# Supplementary Note: Sequence edits at the interface between a nanobody and a Petrotoga HamA C-terminal domain-containing protein

The target was the anti-bacteriophage protein A/HamA C-terminal domain-containing protein from Petrotoga.

Target sequence: MSDKKKELKSLKHFILHYHKIFHEYLFPKNYQLECSESPDFIIKFDNQKIGIEITETIHESRKASEKLEYKIYKSIKKYLEEEDIKIDIWLFFSDSLASDISKRNQKNSKNKIKDGQFIKDFTEEYIKYIITRRNKEYSSFEEFCESNKNSLICKYLVGEPIEELYSEELKIREGGGNYVSINYYKEKLPEIINKKINKLSHYRKKVDKIYLLIITSIEPSKDLYFLADDIKDVREILNSYTKGENNFDKIFLYNENYYEPQIIKSD

Starting nanobody sequence: QVQLQESGGGLVEAGGSLRLSCLGSGLISDFEIVGWFRQAPGKEREFVASITSRGGGTNYADSVKGRFTISRDNAKNTVYLQMSSLKPEDTAVYYCAGLEKYKPPVWGQGTQVTVSS

Folding the sequences together gives this model.
């Protein structure tokens, strides 16, 4: 799905749920929606033009990490199936993989991950670990990693990968990985928003008002430990951008997983 | 050796809610990851949700996204699983697991969740 098509789906979804949550229409129902580049969309009604700029805070590194983890899973599964190796194993990634993928596009990063070679090397190391356990060269992952500290599997896996060395059927158990911490939001959100604010004069040449829609997977529930503290921190960051004369006319936060719009700035 | 104890299971009607708790005998934050897993009769134990000890990162199985939320309270040394919009398919024994580098998971004894239609 193209980025513009995905953004359009997200915008329509947000507009629908805005009405469901607030019992108000954000736009009159006869509005026209047009794709644009800067701002991302233009809403027209009653001789007014309202620009909508969309930003996502999480998805690029998380999507890349999910894809890489899945490709590793398929690579290991294919090898074990082709060799008829019946073993019960875990493939449980630490958050260091997602973190390192997040850093690979930064200048001067020494930890750039090249997916194809990484998948090959990781798979070979994982299979080697299985073989050395069956050959009784090592008795545990801890012992293996003491002798192989620079190994990719020792860096990026959590727990003991082998549940049972010999099983009736191949079992590959998944979980973990792909985490995004609140510190990522604290570091990246100001950078992203500042870039959008710096373009306000350009947007205003095209539209009468300009809204910012921030799409996130941060859970907005007030009763959840993660969301309660993290939402407060995110709101504090966002509140620094609701003050001052050069600002968006409205700012929204929208969690697509829970269909829950929030108004951060209404004027 | 940190031990984990689950609580909060029970019988609930479909559409209802439960909150599971996972309490550690030692610091639960010493685990790199704390996760919830479940096992229905005749099925394999499957991943439900996990939370990191650093930065509060979370992950969820697709089958529970939008309905379940994992969280932690370090002051109470507890990890929670808030379950809502429960379905009969969620009926299982729910296990808390603590994961450290290089070592087998530390499992709790499990708590039964039963969702009636």
């Amino acid at each position: 799905m193209s980025d513009k098509k995905k953004e359009l789906k997200s915008l329509k979804h947000f507009i629908l749920h805005y009405h469901k949550i607030f019992h108000e229409y954000l736009f009159p129902k006869n509005y026209q929606l047009e794709c644009s580049e800067s701002p991302d969309f233009i809403i027209k009604f009653d001789n007014q033009k309202i620009g909508i700029e969309i930003t996502e805070t999480i998805h690029e590194s998380r999507k890349a990490s999910e894809k890489l983890e899945y490709k590793i899973y398929k690579s290991i599964k294919k090898y074990l199936e082709e060799e008829d190796i019946k073993i019960d194993i875990w493939l449980f990634f630490s958050d260091s993989l997602a973190s390192d993928i997040s850093k690979r596009n930064q200048k001067n990063s020494k930890n750039k991950i090249k997916d194809g070679q990484f998948i090959k090397d990781f798979t070979e190391e994982y299979i080697k670990y299985i073989i050395t356990r069956r050959n009784k060269e090592y008795s545990s992952f801890e012992e293996f990693c003491e002798s192989n500290k620079n190994s990719l599997i020792c860096k990026y896996l959590v727990g003991e990968p082998i549940e049972e060395l010999y099983s009736e059927e191949l079992k590959i158990r998944e979980g973990g990985g792909n985490y995004v911490s609140i510190n990522y939001y604290k570091e990246k959100l100001p950078e992203i928003i500042n870039k959008k604010i710096n373009k306000l004069s350009h947007y205003r040449k095209k539209v009468d008002k300009i809204y910012l829609l921030i799409i996130t997977s941060i859970e907005p529930s007030k009763d959840l430990y993660f969301l309660a503290d993290d939402i407060k921190d995110v709101r504090e960051i966002l509140n620094s951008y609701t003050k001052g004369e050069n600002n968006f006319d409205k700012i929204f936060l929208y969690n697509e997983n829970y269909y829950e719009p929030q108004i951060i700035k209404s004027d | 050796q940190v031990q984990l104890q689950e609580s909060g299971g029970g019988l609930v009607e479909a559409g209802g809610s439960l909150r599971l708790s996972c309490l550690g005998s030692g610091l639960i934050s010493d685990f790199e990851i704390v996760g919830w897993f479940r096992q229905a009769p005749g099925k394999e134990r499957e991943f439900v949700a996990s939370i990191t000890s650093r930065g509060g990162g979370t992950n969820y199985a697709d089958s529970v996204k939008g309905r379940f939320t994992i969280s932690r309270d370090n002051a109470k040394n507890t990890v929670y699983l808030q379950m809502s919009s429960l379905k009969p398919e969620d009926t299982a024994v729910y296990y808390c697991a603590g994961l450290e580098k290089y070592k087998p998971p530390v499992w709790g004894q499990g708590t039964q969740v039963t969702v009636s239609s």

The structures and binding effects described here were all computed, and none was measured.

## The CDR2 tip, CDR1 and target Phe92

The first design was compared with the starting nanobody, which served as the reference, with residues counted sequentially along each chain. It carried G55R and G57F in CDR2 and L99F in CDR3. In the reference, Gly55 paired backbone to backbone with target Ile182, Gly57 only grazed target Tyr179 and Val180, and Leu99 lay against target Phe92 and Val158. The predicted outcome of G55R, G57F and L99F together was a gain in binding to the target, and this design became the reference. The modelled pose shifted. The backbone of Arg55 now hydrogen-bonded to target Asp95, and its side chain rested on Asp95 and Ser99. Phe57 covered target His59, Arg62, Ala98 and Tyr179, while Phe99 met target Trp90 and Phe92. Glycine has no side chain, so the gain plausibly came from added contact surface, though the three edits were not separated.

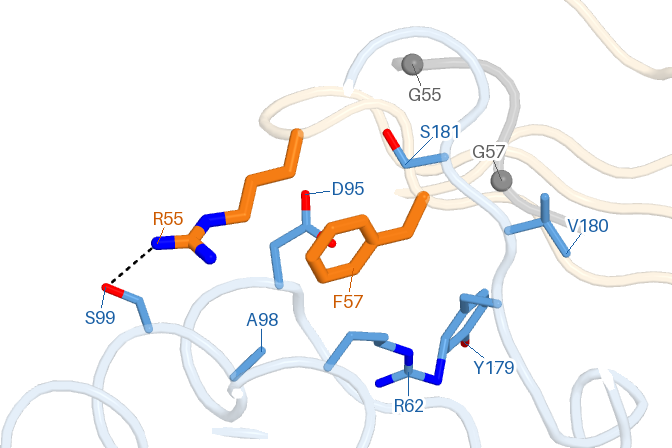
Close-up of G55R and G57F near target Arg62, Asp95, Ala98, Ser99 and Tyr179, with the old side chains in gray, the new ones in orange and the target's residues in blue. Each close-up shows one of several predicted models, with close polar atoms joined by dashes; a bond that most other predictions lack is treated as absent in the text.

The next design combined I33S in CDR1, R55K in CDR2 and F99M in CDR3. Ile33 had lain against target Phe92 and Val158, Arg55 against target Asp95 and Ser99, and Phe99 against target Trp90 and Phe92. The trio rendered the binder much less potent at binding the target, by prediction, and the reference stood. Ser33 only brushed target Val158. Lys55 kept the backbone hydrogen bond and its contact with Asp95 but left Ser99, and Met99 exchanged Trp90 for Val158. Elsewhere the binder's Glu44 gained a salt bridge with target Arg173, and Lys103 gained contact with target Glu142. A small polar serine probably suited the greasy surface of Phe92 less well than isoleucine, but the loss cannot be assigned to one edit.

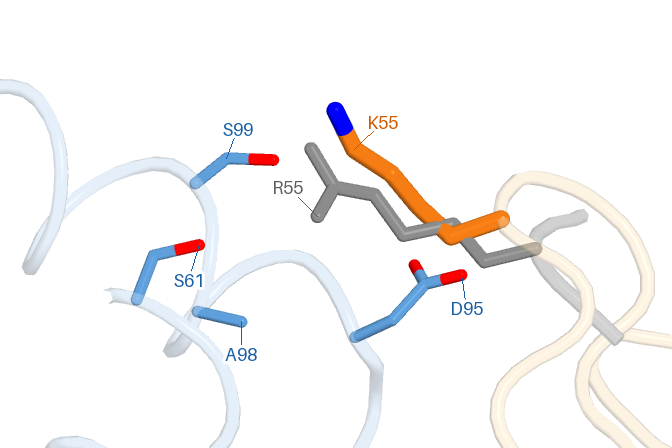
Close-up of R55K near target Ser61, Asp95, Ala98 and Ser99.

## CDR2 and the glycine-rich target loop

Three CDR2 edits followed: S53Y, T58M and N59Y. Ser53 had no lasting target contact, and Thr58 only skimmed target Asn178, Tyr179 and Ser181. Asn59 was more engaged: its side chain hydrogen-bonded to the backbone of target Gly175 and Gly177, and it touched Gly176 and Tyr179 as well. Mutant S53Y, T58M, N59Y; predicted target binding was preserved, and the reference was kept. Tyr53 still found no steady partner, and Met58 made only slight contact with target Lys222. Tyr59 covered target Arg62 and all three glycines but lost the hydrogen bonds. Its larger aromatic surface may have offset that loss.

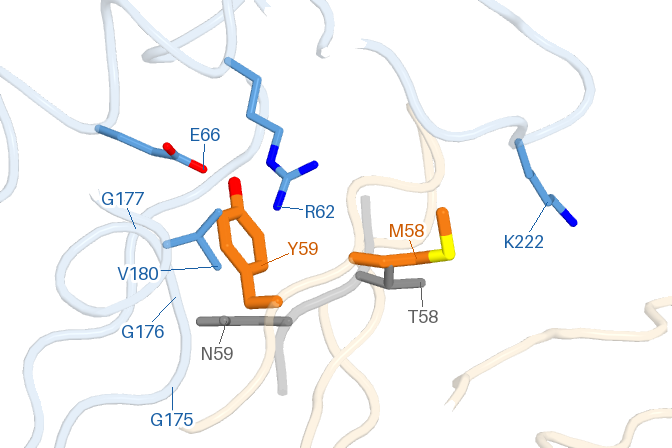
Close-up of T58M and N59Y near target Arg62, Gly175, Gly176, Gly177 and Lys222.

The following design carried R54H, F57G and T58I, again all in CDR2. Arg54 had made a light contact with target Asp95, Phe57 had covered target His59, Arg62, Ala98 and Tyr179, and Thr58 had grazed the loop from Asn178 to Ser181. Per the model, the three edits together probably did not alter affinity for the target, and the reference remained in place. His54 had no steady contact, Gly57 touched target Asn178 and Tyr179 only lightly, and Ile58 did the same with Asn178 and Val180. So much lost contact at no predicted cost is not explained by the contacts themselves.

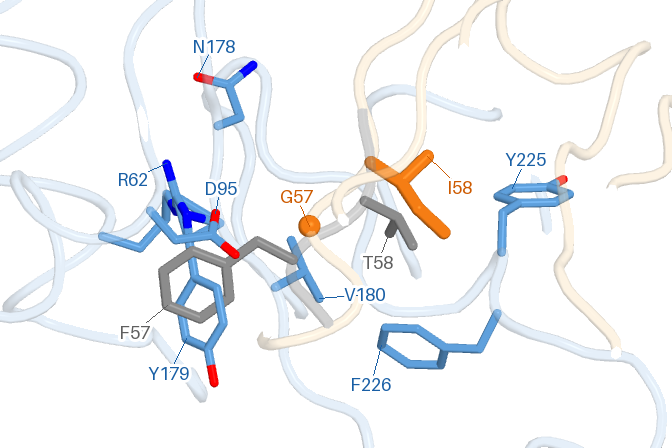
Close-up of F57G and T58I near target Arg62, Asp95, Asn178, Tyr179 and Val180.

F57G appeared again in the next design, now with T52Y in CDR2 and F99Q in CDR3. Thr52 had hydrogen-bonded to target Asp95 and rested against it, Phe57 had its broad contact around target Arg62 and Ala98, and Phe99 sat on target Trp90 and Phe92. T52Y, F57G and F99Q, compared with the reference, were predicted to reduce affinity for the target, so the reference was unchanged. The pose moved. Through its side chain, Tyr52 hydrogen-bonded to the backbone of target Phe93 and Gly177, and it also touched Ser94 and Asp95. Gly57 only skimmed target Tyr179 and Val180, and Gln99 left the two aromatic residues for Val158 and Gly159. The binder's Arg55 exchanged its backbone hydrogen bond for a salt bridge with Asp95, while Ile33 lost target Phe92 and Asn59 lost target Gly175. Polar glutamine was probably a poorer match than phenylalanine for Trp90 and Phe92, although the edits came together.

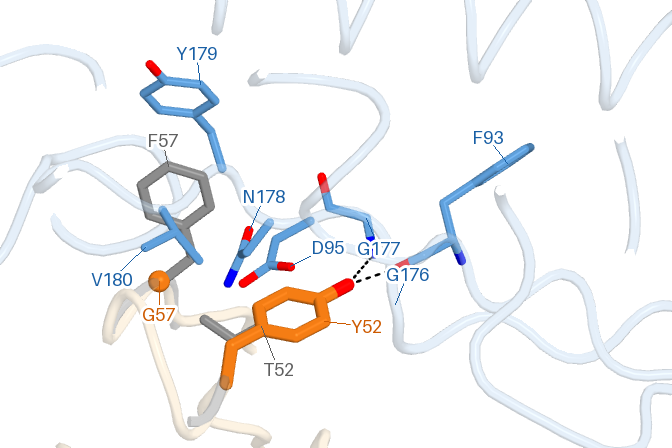
Close-up of T52Y and F57G near target Phe93, Asp95, Gly177, Tyr179 and Val180, with the old binder laid onto the new pose.

## CDR3 at target Phe141, Glu142 and the two cysteines

Another design joined F57D in CDR2 to F99L and Y102P in CDR3. Phe57 and Phe99 had the contacts already described, and Tyr102 lay against target Phe141, Glu142, Cys145 and Cys154. Scoring of F57D, F99L and Y102P against the target placed the design far below the reference in predicted binding, and it was not carried forward. The model gave no reliable placement for the variant, so its new contacts cannot be read. Losing the aromatic ring at position 102 may have contributed, but the trio does not isolate it.

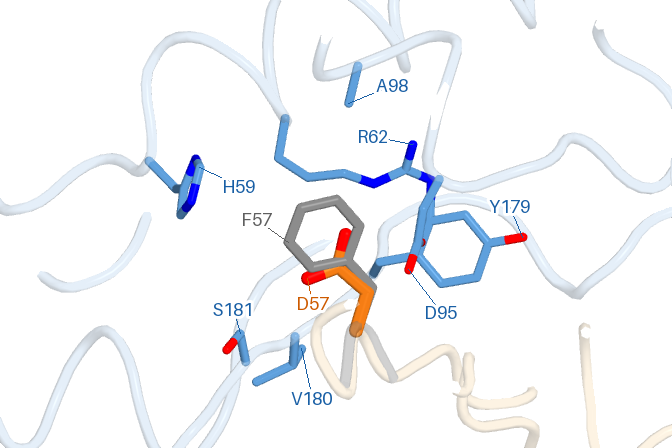
Close-up of F57D near target His59, Arg62, Asp95, Ala98 and Tyr179, with the variant laid onto the earlier design's pose.

Y102R then tested that CDR3 position alone, replacing the tyrosine that rested on target Phe141, Glu142, Cys145 and Cys154. The predicted outcome of Y102R was a large loss of binding to the target, and the reference held. Arg102 still touched Phe141, Glu142 and Cys145, and its side chain hydrogen-bonded to the backbone of Cys154. The pose shifted, however, and the neighboring Lys101 lost its own hydrogen bond to the Cys154 backbone. Although arginine's positive charge should suit Glu142, the aromatic ring was probably worth more here.

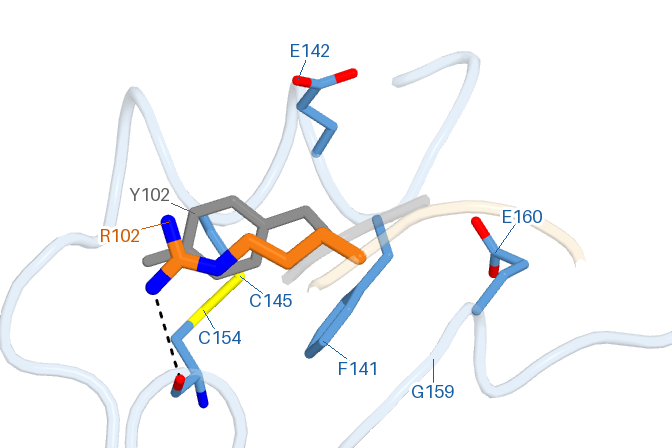
Close-up of Y102R near target Phe141, Glu142, Cys145 and Cys154.

## CDR2 and CDR3 edited together

The next design held N59Q in CDR2 with E100I and P104N in CDR3. Asn59 had been hydrogen-bonded to the glycine loop, Glu100 had paired backbone to backbone with target Gly159, and Pro104 had rested on target Glu160. The combination rendered the binder less potent at binding the target, by prediction, and the reference stayed. Gln59 kept contact with target Gly175 and Gly176 but not the hydrogen bonds. Ile100 merely brushed Gly159, and Asn104 met Glu160 and Ile162 only lightly. New contacts from Phe57 to target Gly177 and Asn178, and a backbone pairing of Thr58 with target Tyr179, did not compensate. The lost hydrogen bonds at positions 59 and 100 are a likely shared cause.

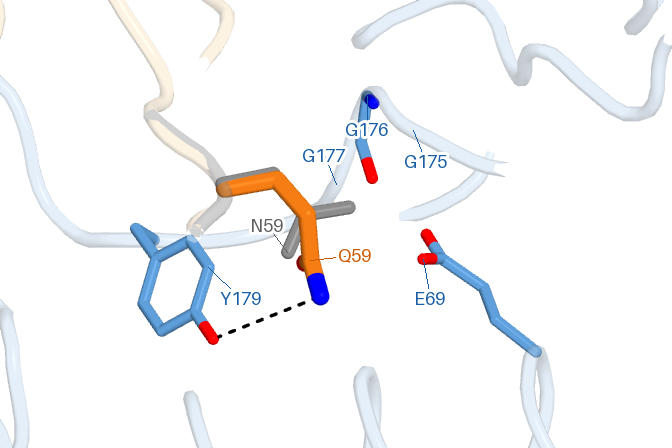
Close-up of N59Q near target Gly175, Gly176, Gly177 and Tyr179, with the old binder laid onto the new pose.

I33F in CDR1 was then combined with R54K and N59L in CDR2. Ile33 had touched target Phe92 and Val158, Arg54 had grazed target Asp95, and Asn59 had bonded to the glycine loop. Mutant I33F, R54K, N59L; predicted target binding was strongly diminished, and the reference was retained. Phe33 kept both of its partners, Lys54 had no steady contact, and Leu59 touched only Tyr179. The pose shifted, with the binder's Phe37 gaining target Phe92 and Phe99 losing target Trp90. A leucine side chain cannot hydrogen-bond, which may explain part of the loss.

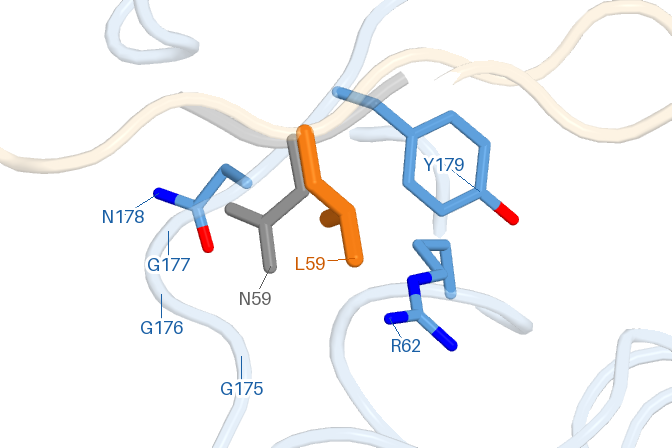
Close-up of N59L near target Gly175, Gly176, Gly177, Asn178 and Tyr179.

S53A in CDR2 was next placed alongside F99T and Y102W in CDR3. Ser53 had no steady target contact, Phe99 sat on target Trp90 and Phe92, and Tyr102 sat on Phe141, Glu142 and the two cysteines. Per the model, the three edits together probably lowered affinity for the target by a large margin, leaving the reference as it was. No dependable pose emerged, so there are no new contacts to interpret. Threonine is smaller than phenylalanine and not aromatic, which may have weakened the match to Trp90 and Phe92, but the share of each edit is unknown.

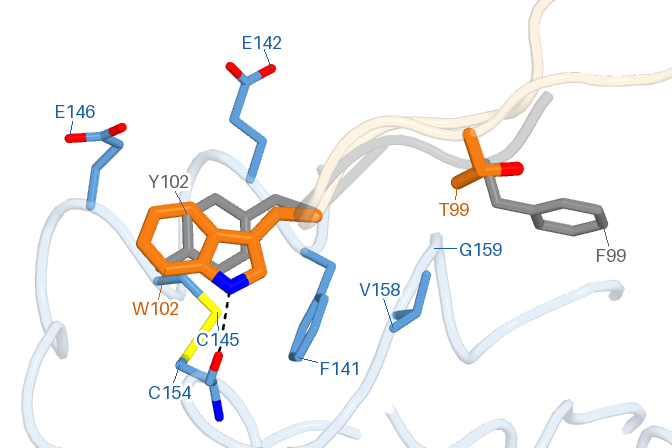
Close-up of F99T and Y102W near target Phe141, Glu142, Cys145, Cys154 and Val158.

## CDR2 residue 55 and target Asp95

R55Y was a single edit in CDR2. Arg55 had made a backbone hydrogen bond to target Asp95 and rested its side chain on Asp95 and Ser99. R55Y, compared with the reference, was predicted to enhance affinity for the target, and it became the new reference. Tyr55 kept every one of those contacts, and the neighboring Phe57 now also reached Asp95. With the contacts so similar, they explain little of the gain; a tyrosine's aromatic surface may simply have suited the site better than arginine's charge.

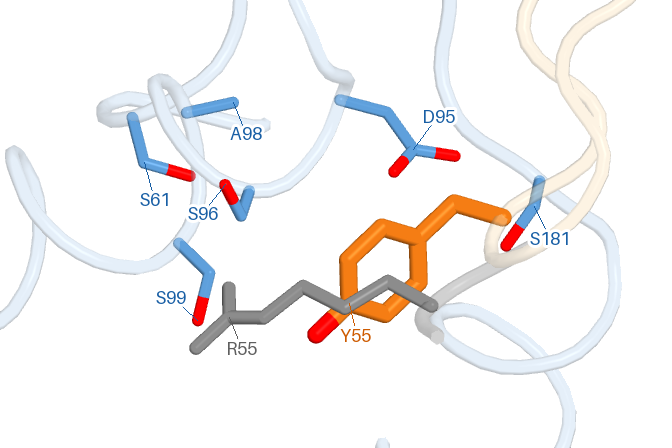
Close-up of R55Y near target Ser61, Asp95, Ala98 and Ser99.

## CDR3 Lys101 and the target backbone

K101I, also alone, replaced a CDR3 lysine whose side chain hydrogen-bonded to the backbone of target Cys154, Lys155 and Leu157. Scoring of K101I against the target placed it below the reference in predicted binding, and the reference was kept. Ile101 only skimmed target Gly159. The pose shifted, Tyr102 gained a side-chain hydrogen bond to the backbone of Cys154, and Phe57 lost Asp95. The likely reason is that an isoleucine side chain cannot form the hydrogen bonds lysine had made.

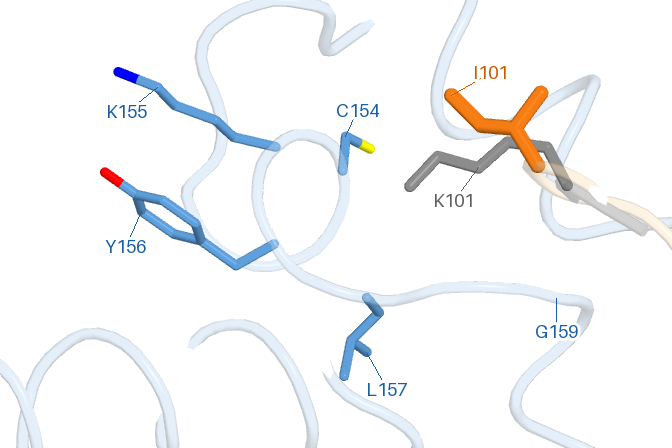
Close-up of K101I near target Cys154, Lys155, Leu157 and Gly159.

## The middle of CDR2

S50Q changed a CDR2 serine with no steady target contact in the reference. The predicted outcome of S50Q was a loss of binding to the target, and the edit was not carried forward. Gln50 brushed target Phe92 and Gly175. These contacts do not explain the loss, though the larger side chain may have fitted poorly.

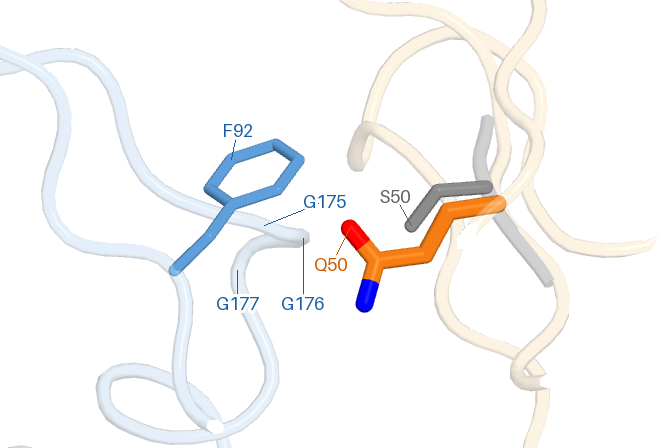
Close-up of S50Q near target Phe92, Gly175, Gly176 and Gly177.

The following design combined E32Q in CDR1 with I51F and N59H in CDR2. Glu32 had rested on target Val158, Ile51 had no steady contact, and Asn59 had touched target Gly176 and Asn178. The trio rendered the binder less potent at binding the target, by prediction, and the reference remained. Gln32 stayed on Val158, Phe51 still had no steady partner, and His59 lay against Gly175 and Gly176. Lys101, itself unedited, lost its hydrogen bonds to the backbone of Lys155 and Leu157. That loss may account for the result, but which edit caused it is unclear.

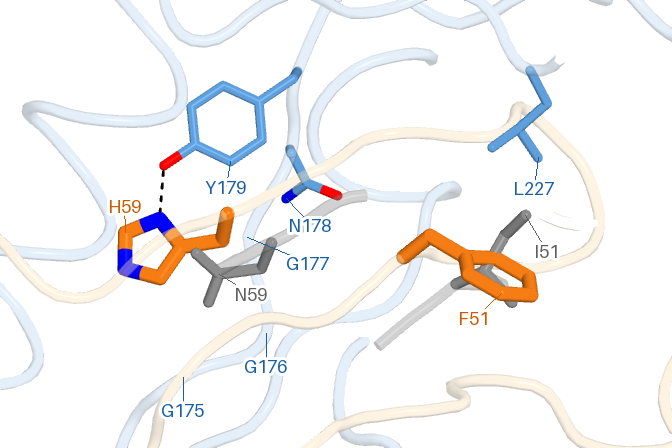
Close-up of I51F and N59H near target Gly175, Gly176, Gly177, Asn178 and Tyr179.

## The overall best design

The best design was the one that gained R55Y. It differed from the starting nanobody by G55Y, G57F and L99F, and its predicted binding was far better than the start's. Its modelled interface carried moderate confidence.

Final sequence: QVQLQESGGGLVEAGGSLRLSCLGSGLISDFEIVGWFRQAPGKEREFVASITSRYGFTNYADSVKGRFTISRDNAKNTVYLQMSSLKPEDTAVYYCAGFEKYKPPVWGQGTQVTVSS

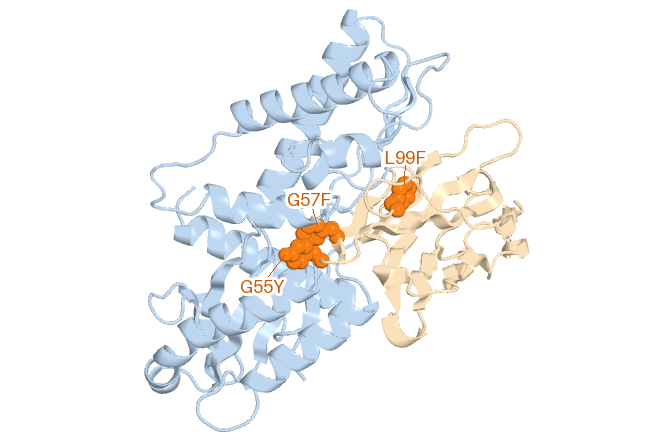
The whole final complex, with the target in pale blue, the binder in pale orange and the side chains that differ from the start shown as orange spheres.

## What this target wants from a binder

The predictions favor a CDR3 that presents tyrosine at 102 to target Phe141, Glu142, Cys145 and Cys154. Arginine alone cost a great deal there, and proline and tryptophan appeared only in combinations that also lost heavily. They favor lysine at 101, whose side chain can hydrogen-bond to the target backbone. At 99 they favor phenylalanine against Trp90 and Phe92; methionine, glutamine, leucine and threonine all featured in losing combinations, though never alone.

In CDR2, the predictions favor tyrosine at 55, beside Asp95 and Ser99, over arginine. Asparagine at 59 suits the glycine-rich loop, and glutamine, leucine and histidine there accompanied losses, whereas tyrosine came in a combination that held level. Phenylalanine at 57 adds contact around Arg62 and Ala98 but may not be essential, since glycine was tolerated in one combination. A small serine at 50 is preferable to glutamine. Positions 53, 54 and 58 looked more permissive, at least in the two combinations that held level.

The main things to avoid are giving up the aromatic ring at 102 and removing the hydrogen-bonding side chain at 101. The evidence on isoleucine at 33, threonine at 52 and the backbone pairing at 100 is weaker, because changes there were only tried alongside others, but the predictions favor leaving all three in place.